# A nanobody against a greasy, positively charged patch on Si:ch73-211l13.2

Hydrophobic side chains gain from being buried, whereas charged ones resist losing their water. The site on Si:ch73-211l13.2, a Nothobranchius protein represented here by what may be a single domain, mixed the two: a binder had to cover leucine, isoleucine and methionine while accommodating nearby lysine and arginine. All structures and outcomes below came from prediction, and none from experiment.

Target sequence: MEGTSASTTLDRKNISNTAPRKAGKARCKWTDDEVKAVERHLLHFITSCKVPDKKECDSCIQAELAALKGRDWVAVKYYIHNRILTLKRKMNK

Starting nanobody: EVQLVESGGGLVQTGDSLRLSCAASGSTSGILVMAWFRQAPGKQRELVARVFTPESIYYADFAKVRFTISRDTAKQTVYLQMSSLRPEDTAVYYCAVADLDNKYWGQGTQVTVSS

A model of the two together, with the target as the first chain:
Amino acid sequence: MEGTSASTTLDRKNISNTAPRKAGKARCKWTDDEVKAVERHLLHFITSCKVPDKKECDSCIQAELAALKGRDWVAVKYYIHNRILTLKRKMNK
Amino acid sequence: EVQLVESGGGLVQTGDSLRLSCAASGSTSGILVMAWFRQAPGKQRELVARVFTPESIYYADFAKVRFTISRDTAKQTVYLQMSSLRPEDTAVYYCAVADLDNKYWGQGTQVTVSS
Repeated sequence: MEGTSASTTLDRKNISNTAPRKAGKARCKWTDDEVKAVERHLLHFITSCKVPDKKECDSCIQAELAALKGRDWVAVKYYIHNRILTLKRKMNK
Repeated sequence: EVQLVESGGGLVQTGDSLRLSCAASGSTSGILVMAWFRQAPGKQRELVARVFTPESIYYADFAKVRFTISRDTAKQTVYLQMSSLRPEDTAVYYCAVADLDNKYWGQGTQVTVSS
């Protein structure tokens, strides 16, 4: 993920795209519309505890271009992976 | 919203088997994972087993030989088959389920294993 824009000066990330995610980087947060778009197409990966491949993530993005225009396939893949991990943790305690 | 009703608990002797059931009702189509927990008197609640699909099951170490979790998605019901029961299995057994946003608990069913 590249750096954030500042209104008076743009903050550009001038290194590879792995800066820590913090509050204040709005593009890193998933909106309700993005979540619903991914769930419409990839929920069965969550239920089967399987991470989708690039083709499957790209297919989702193509079907949901309006909602997912700010996301690449890697972001979608990691979203699904993180949702699986979160459910496993929720059901550990 | 989801409601859970456990059944199948009771008083049994060491070596007996029991099958616990937990039926989910309400808005159940979004349920992704079902689990059994237990809480013995004076102890913290602990995970017994958790199931997403038959290929994605986790068992606590104490459970993996003697207990079997299964799920009937059509009935939205989760089962716990307990075999070779021991006095240390005495606890209230709780069903839990989760969708993407929420986790839900049953009321609990008592299992008491006498010597």

Numbering ran sequentially along each chain, without an antibody scheme. The site was mostly helical, with the target's Cys49, Asn92 and Lys93 in loops. Every replacement was in the nanobody, and each mutant was compared with the parent, the best design up to that point.

## CDR3 and the target's basic flank

With Asp101Arg/Lys103Tyr, predicted affinity fell steeply, and the complex could not be modelled reliably. In CDR3, Lys103 had donated hydrogen bonds to the backbone of the target's Lys90 and Lys93 and rested against Met91, while Asp101 only grazed Arg83 and Lys90. Tyrosine may have failed to reproduce those bonds, and arginine may have been repelled by the basic surface.

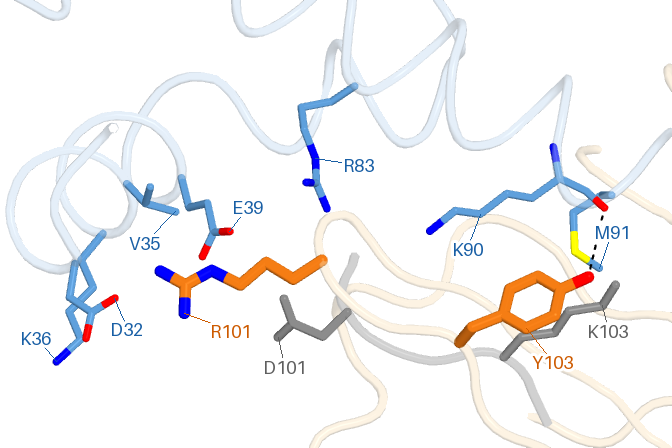
Lys103Tyr/Asp101Arg near the target's Arg83, Lys90 and Met91, with old side chains gray, new ones orange and target residues blue. These views use one predicted model apiece and draw its polar contacts as dashes; the text counts only contacts that most of the models share.

Arg50Val/Leu100Val was predicted to be strongly deleterious and gave no dependable structure. Arg50, in CDR2, had lain against the target's Lys88 and Met91 and hydrogen-bonded to Asn92. Leu100 had contacted the target's Glu39, Ile46 and Arg83. Valine is shorter than either, so lost reach was a plausible cause at both positions.

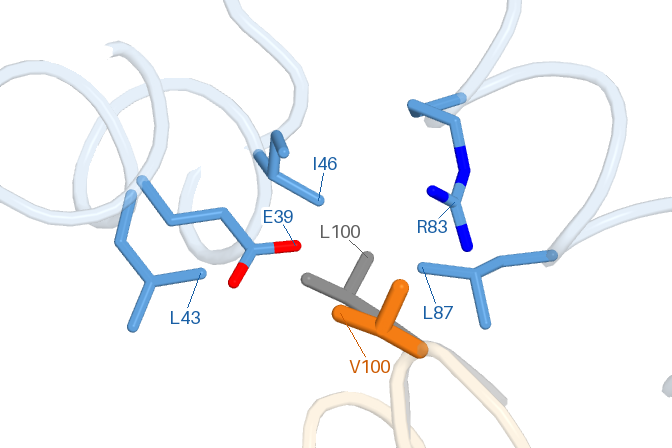
Leu100Val, laid onto the parent's pose, with the target's Glu39, Ile46 and Arg83.

Predicted affinity rose with Val97Thr/Leu100Asp. Asp100 gave up leucine's contacts with the target's Glu39 and Ile46 but formed a salt bridge with Arg83 and a backbone hydrogen bond with Lys90. Thr97, like valine, only skimmed the target's Met91. Elsewhere, the nanobody's Val33 reached Leu87, Thr53 reached Thr47, and Ala98 shifted from Met91 to Lys90. Charge pairing probably helped, although its share was not isolated. This mutant became the parent.

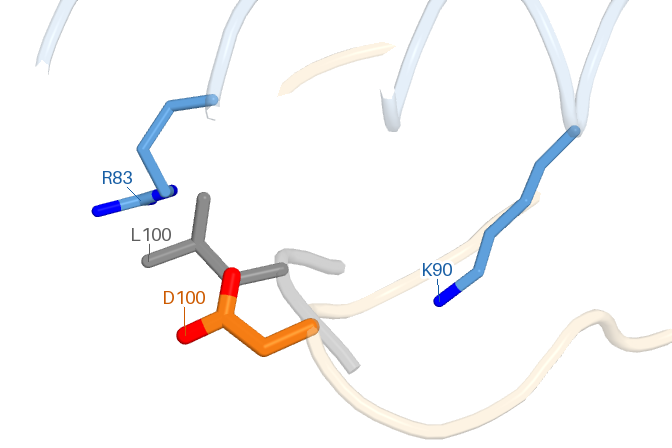
Leu100Asp with the target's Arg83 and Lys90, the old binder laid onto the new pose.

For Asn102Tyr/Lys103Glu, predicted affinity was far lower, and the binding mode was unresolved. Asn102 had merely brushed the target's Lys90. Glutamate might seem suited to a lysine-rich surface, but Lys103 had been bonding to the target's backbone, where carbonyl oxygens need a donor that a carboxylate cannot supply.

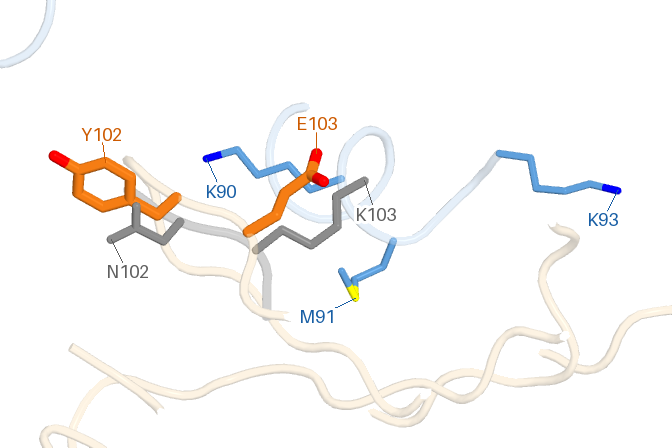
Lys103Glu/Asn102Tyr beside the target's Lys90, Met91 and Lys93.

Phe52Tyr/Thr97Gln also made predicted affinity fall sharply, leaving no credible complex. The CDR2 residue Phe52 had nestled among the target's Thr47, Cys49, Leu87 and Lys88, where an added hydroxyl might have lacked room or a partner. Thr97 had little contact, but the longer glutamine could have disturbed CDR3.

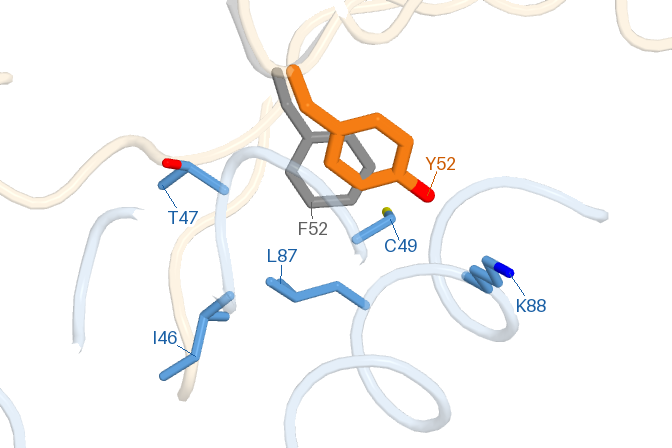
Phe52Tyr among the target's Thr47, Cys49, Leu87 and Lys88.

Asp99Tyr/Lys103Arg was predicted to be deleterious. Tyr99 made no lasting contact, whereas Asp99 had a backbone hydrogen bond with the target's Lys90. Arg103 kept the bond to the Lys90 backbone and the contact with Met91, but lost the bond to Lys93. The nanobody's Ala98 regained Met91, while Phe37 left Asn92 and Asp100 lost its salt bridge. Arginine thus appeared to be an incomplete substitute for lysine.

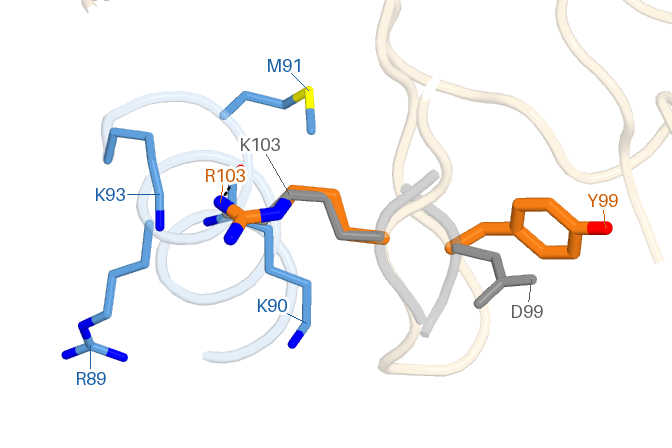
Lys103Arg/Asp99Tyr near the target's Lys90, Met91 and Lys93.

## The surface facing the target's Leu87 and Met91

Predicted affinity fell a long way with Arg50Ile/Ala96Met, whose placement on the target was uncertain. In this parent, both original residues touched the target's Met91, and Arg50 also hydrogen-bonded to its backbone. Isoleucine cannot donate that bond, and methionine may have crowded the space around Met91.

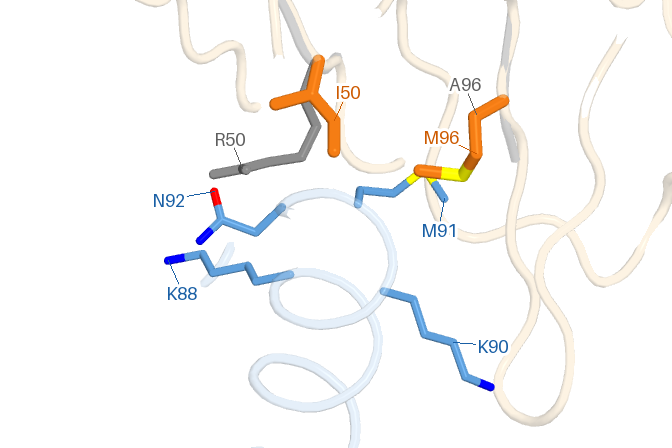
Arg50Ile/Ala96Met, laid onto the parent's pose, with the target's Lys88, Met91 and Asn92.

Arg50Ala/Phe52Leu was predicted to be highly deleterious, again without a trustworthy model. Alanine removed the long chain and polar tip that had engaged the target's Met91, while leucine offered less surface than phenylalanine to Leu87 and Cys49. Together they probably left the interface underfilled.

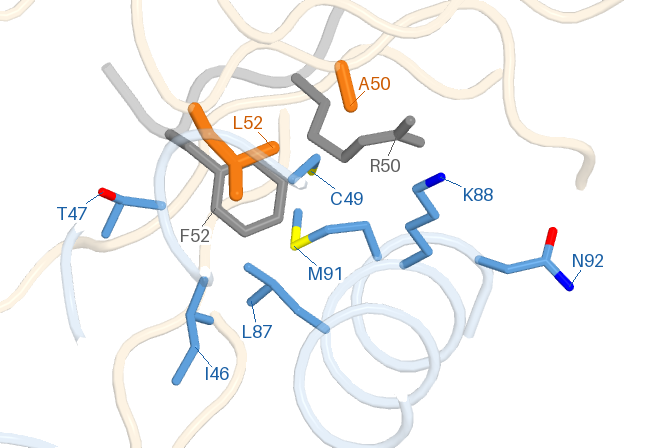
Phe52Leu/Arg50Ala facing the target's Cys49, Leu87, Lys88 and Met91.

Arg50Lys/Phe52Leu likewise had much lower predicted affinity and no settled binding mode. A positive charge at position 50 was therefore not enough alongside Leu52. Either the target's Met91 was better served by arginine, or losing the aromatic ring against Leu87 was costly on its own, or both.

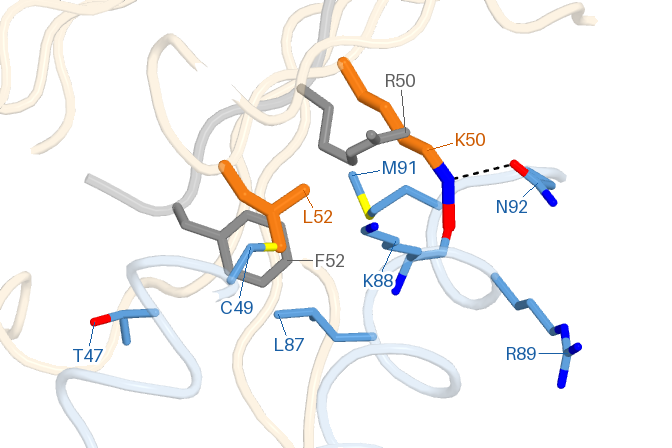
Phe52Leu/Arg50Lys facing the target's Cys49, Leu87, Lys88 and Met91.

## The CDR2 tip and the target's Thr47–Cys49 edge

Thr53Ser/Tyr58Lys was predicted to be beneficial. Ser53 kept threonine's contact with the target's Thr47 and added a hydrogen bond to its backbone, perhaps because the hydroxyl could turn more freely without the methyl group. Neither residue at position 58 touched the target consistently, though an indirect effect remained possible. The gain came despite the nanobody's Arg50 now lying near the like charge of Lys88. Both replacements were carried forward.

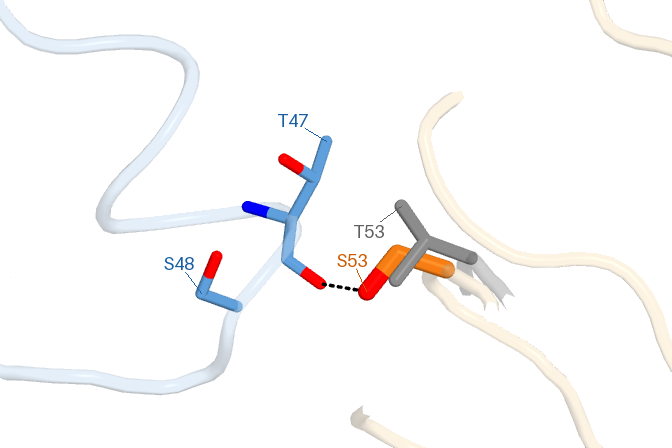
Thr53Ser beside the target's Thr47 and Ser48.

With Ala35Ile/Ser56Ala, predicted affinity was far lower, and no reliable complex emerged. Ala35, in CDR1, had sat just within reach of the target's Met91, and Ser56 had rested on Cys49. Alanine removed only a hydroxyl, whereas isoleucine added branched bulk near Met91, making crowding the likelier explanation.

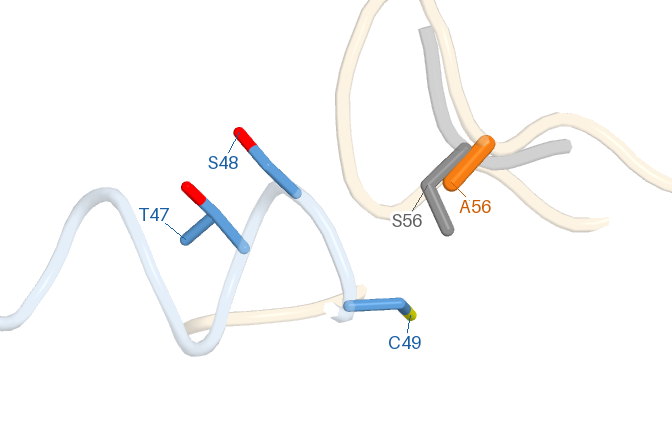
Ser56Ala next to the target's Thr47, Ser48 and Cys49.

A large fall in predicted affinity followed Ser56Lys/Ala96Ile, with the docking left in doubt. Two small residues, facing the target's Cys49 and Met91 respectively, had become large ones. Isoleucine may have obstructed Met91, as suspected for methionine earlier, and lysine added positive charge near an already basic site.

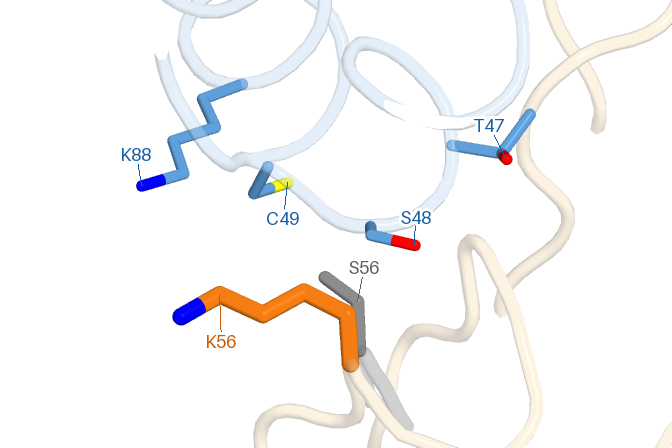
Ser56Lys near the target's Ser48, Cys49 and Lys88.

Ser53Pro/Asp100Asn was predicted to be severely deleterious and could not be placed with confidence. Proline lacks both a hydroxyl and a backbone NH, so it probably broke the bond to the target's Thr47, and it may have bent the loop. Neutral asparagine could not preserve the salt bridge to the target's Arg83.

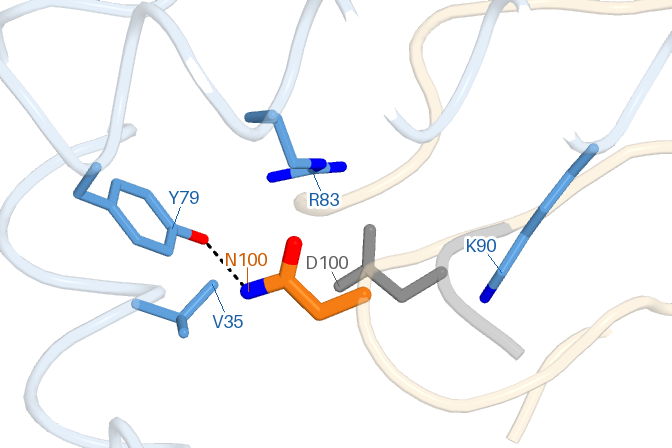
Asp100Asn near the target's Arg83 and Lys90.

Ser53Asn/Ser56Asn was predicted to be roughly neutral. Asn53 retained the hydrogen bond to the backbone of the target's Thr47 but no longer nestled against that residue. Asn56 kept the Cys49 contact and added Ser48, including a hydrogen bond to its backbone. This edge seemed to tolerate modest polar side chains, but the parent was retained.

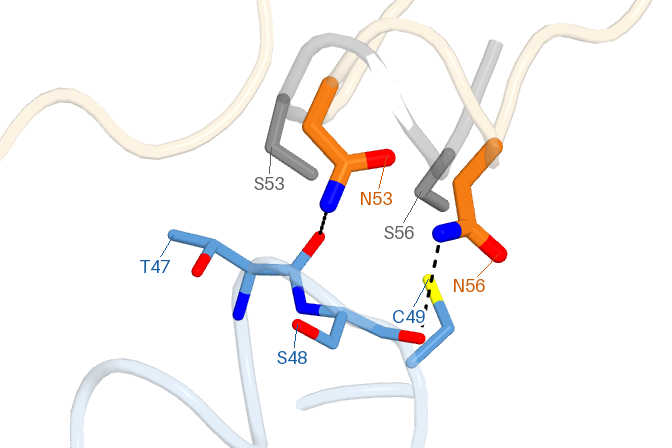
Ser56Asn/Ser53Asn along the target's Thr47, Ser48 and Cys49.

Predicted affinity was much lower for Phe52Tyr/Ser53Arg, which yielded no convincing structure. Tyrosine again put a hydroxyl into the largely nonpolar space by the target's Leu87 and Cys49. Arginine may also have been too long for the close approach that serine made to the target's Thr47.

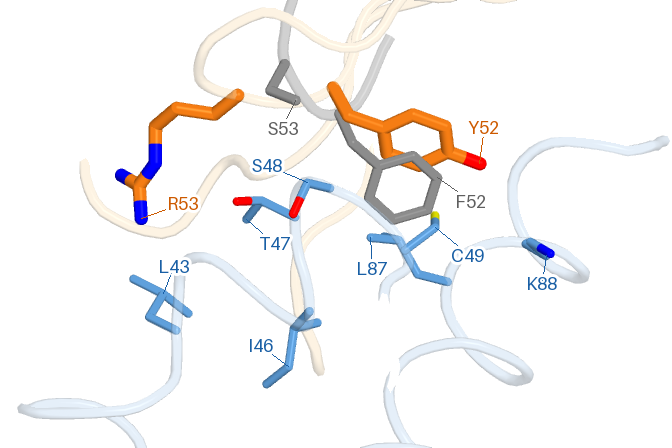
Phe52Tyr/Ser53Arg with the target's Thr47, Cys49, Leu87 and Lys88.

Val33Arg/Ser56Asn sent predicted affinity steeply down and left the complex ill-defined. Asn56 had already been accommodated beside the target's Cys49, so suspicion fell on Arg33. Val33, in CDR1, had covered the target's Leu87 and Met91, a greasy surface on which a long, charged side chain would be hard to bury.

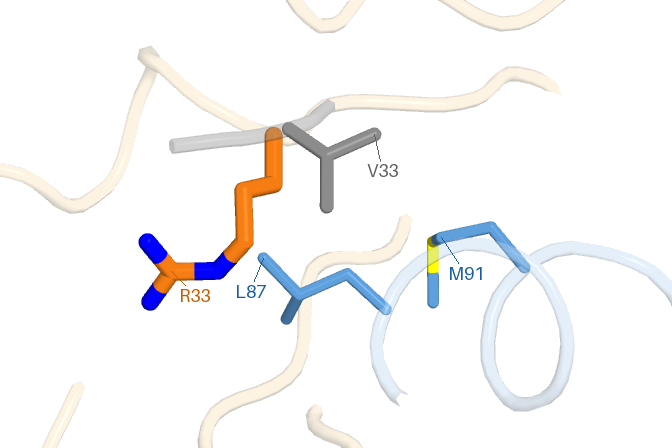
Val33Arg, laid onto the parent's pose, against the target's Leu87 and Met91.

For Ser56Ala/Asp99Val, predicted affinity was higher. Ala56 lay against the target's Ser48 as well as Cys49, and its acceptance here supported the suspicion of Ile35 earlier. Val99 lost aspartate's backbone hydrogen bond with the target's Lys90, and the nanobody's Asp100 lost both its Arg83 salt bridge and its Lys90 bond. Those interactions were evidently dispensable in this background, and the contacts explained the gain only poorly. This mutant became the parent.

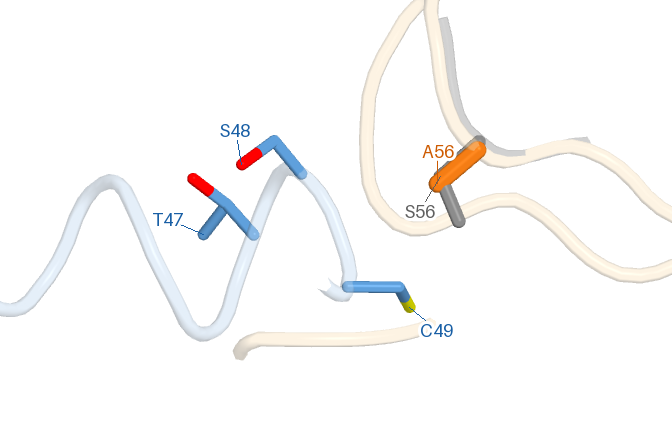
Ser56Ala against the target's Thr47, Ser48 and Cys49.

## CDR1 and the rim of the interface

Leu32Lys/Asp101Trp was predicted to be deleterious. Lys32 kept leucine's contacts with the target's Leu43, Ile46 and Leu87 and formed a salt bridge with Glu39, but also approached the like charge of Arg83. Where Asp101 had only grazed the target's Lys90, Trp101 made a backbone hydrogen bond with it and lay against Arg83 and Thr86. The nanobody's Ser53 lost its snug fit against Thr47. Repulsion and the cost of partly burying lysine may have outweighed the added contacts.

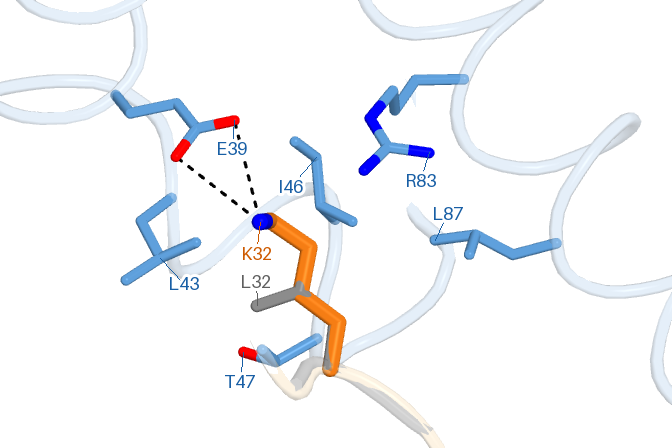
Leu32Lys among the target's Glu39, Leu43, Ile46, Arg83 and Leu87.

With Ser53Thr/Asp100Leu, predicted affinity fell sharply. Both replacements restored starting residues. Thr53 still touched the target's Thr47 but lost the hydrogen bond to its backbone, mirroring the earlier change to serine. Leu100, like Asp100 in this parent, hardly reached the target's Lys90. The lost bond was the clearest difference, though it may not account for so large a fall.

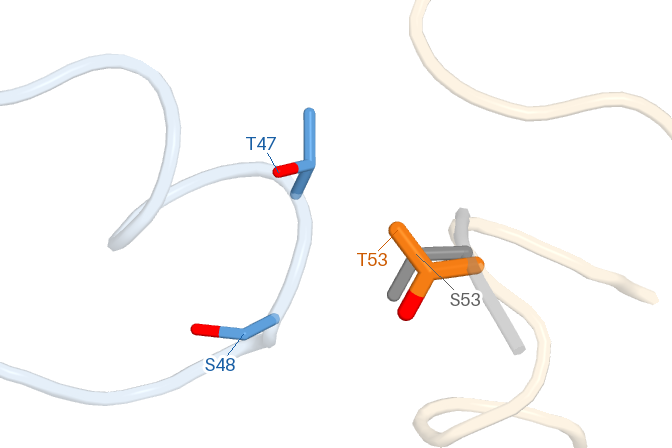
Ser53Thr beside the target's Thr47 and Ser48.

## The whole interface

The best design carried Thr53Ser/Ser56Ala/Tyr58Lys/Val97Thr/Asp99Val/Leu100Asp. Its predicted affinity was far higher than that of the starting nanobody, and its interface was modelled with confidence.

Final nanobody: EVQLVESGGGLVQTGDSLRLSCAASGSTSGILVMAWFRQAPGKQRELVARVFSPEAIKYADFAKVRFTISRDTAKQTVYLQMSSLRPEDTAVYYCATAVDDNKYWGQGTQVTVSS

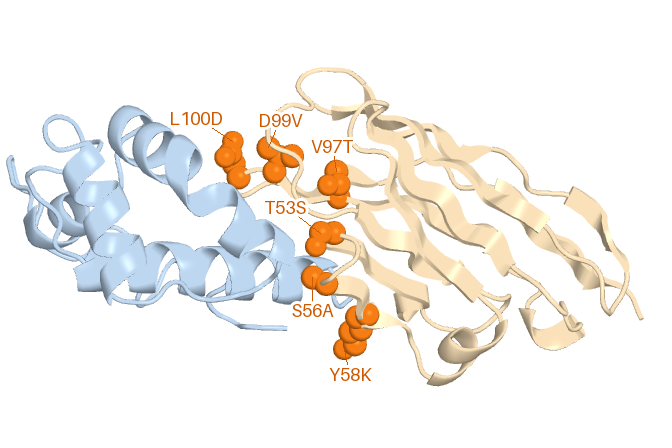
The final complex, with the target pale blue, the nanobody pale orange and side chains that differ from the start as orange spheres.

Because replacements always came in pairs, preferences at single positions remained inferences. The predictions favored a close, mainly hydrophobic fit around the target's Met91, supplied by the nanobody's Val33, Phe37 and Arg50, with small alanines at 35 and 96. They also favored nonpolar cover for the neighboring patch, with the nanobody's Leu32 over Leu43, Ile46 and Leu87, and Phe52 among Thr47, Cys49, Leu87 and Lys88.

At the edges, the predictions favored hydrogen bonds to the target's backbone, from the nanobody's Ser53 to Thr47 and from Lys103 to Lys90 and Lys93. Alanine suited position 56, against the target's Ser48 and Cys49, and asparagine was tolerated at 53 and 56. Aspartate was favored at 100, although its salt bridge did not persist.

The predictions argued against bulk at nanobody positions 35 and 96, positive charge at 32 and 33, and threonine, proline or arginine at 53. Every mutant that replaced Arg50, Phe52 or Lys103 had lower predicted affinity, so those residues were best left in place.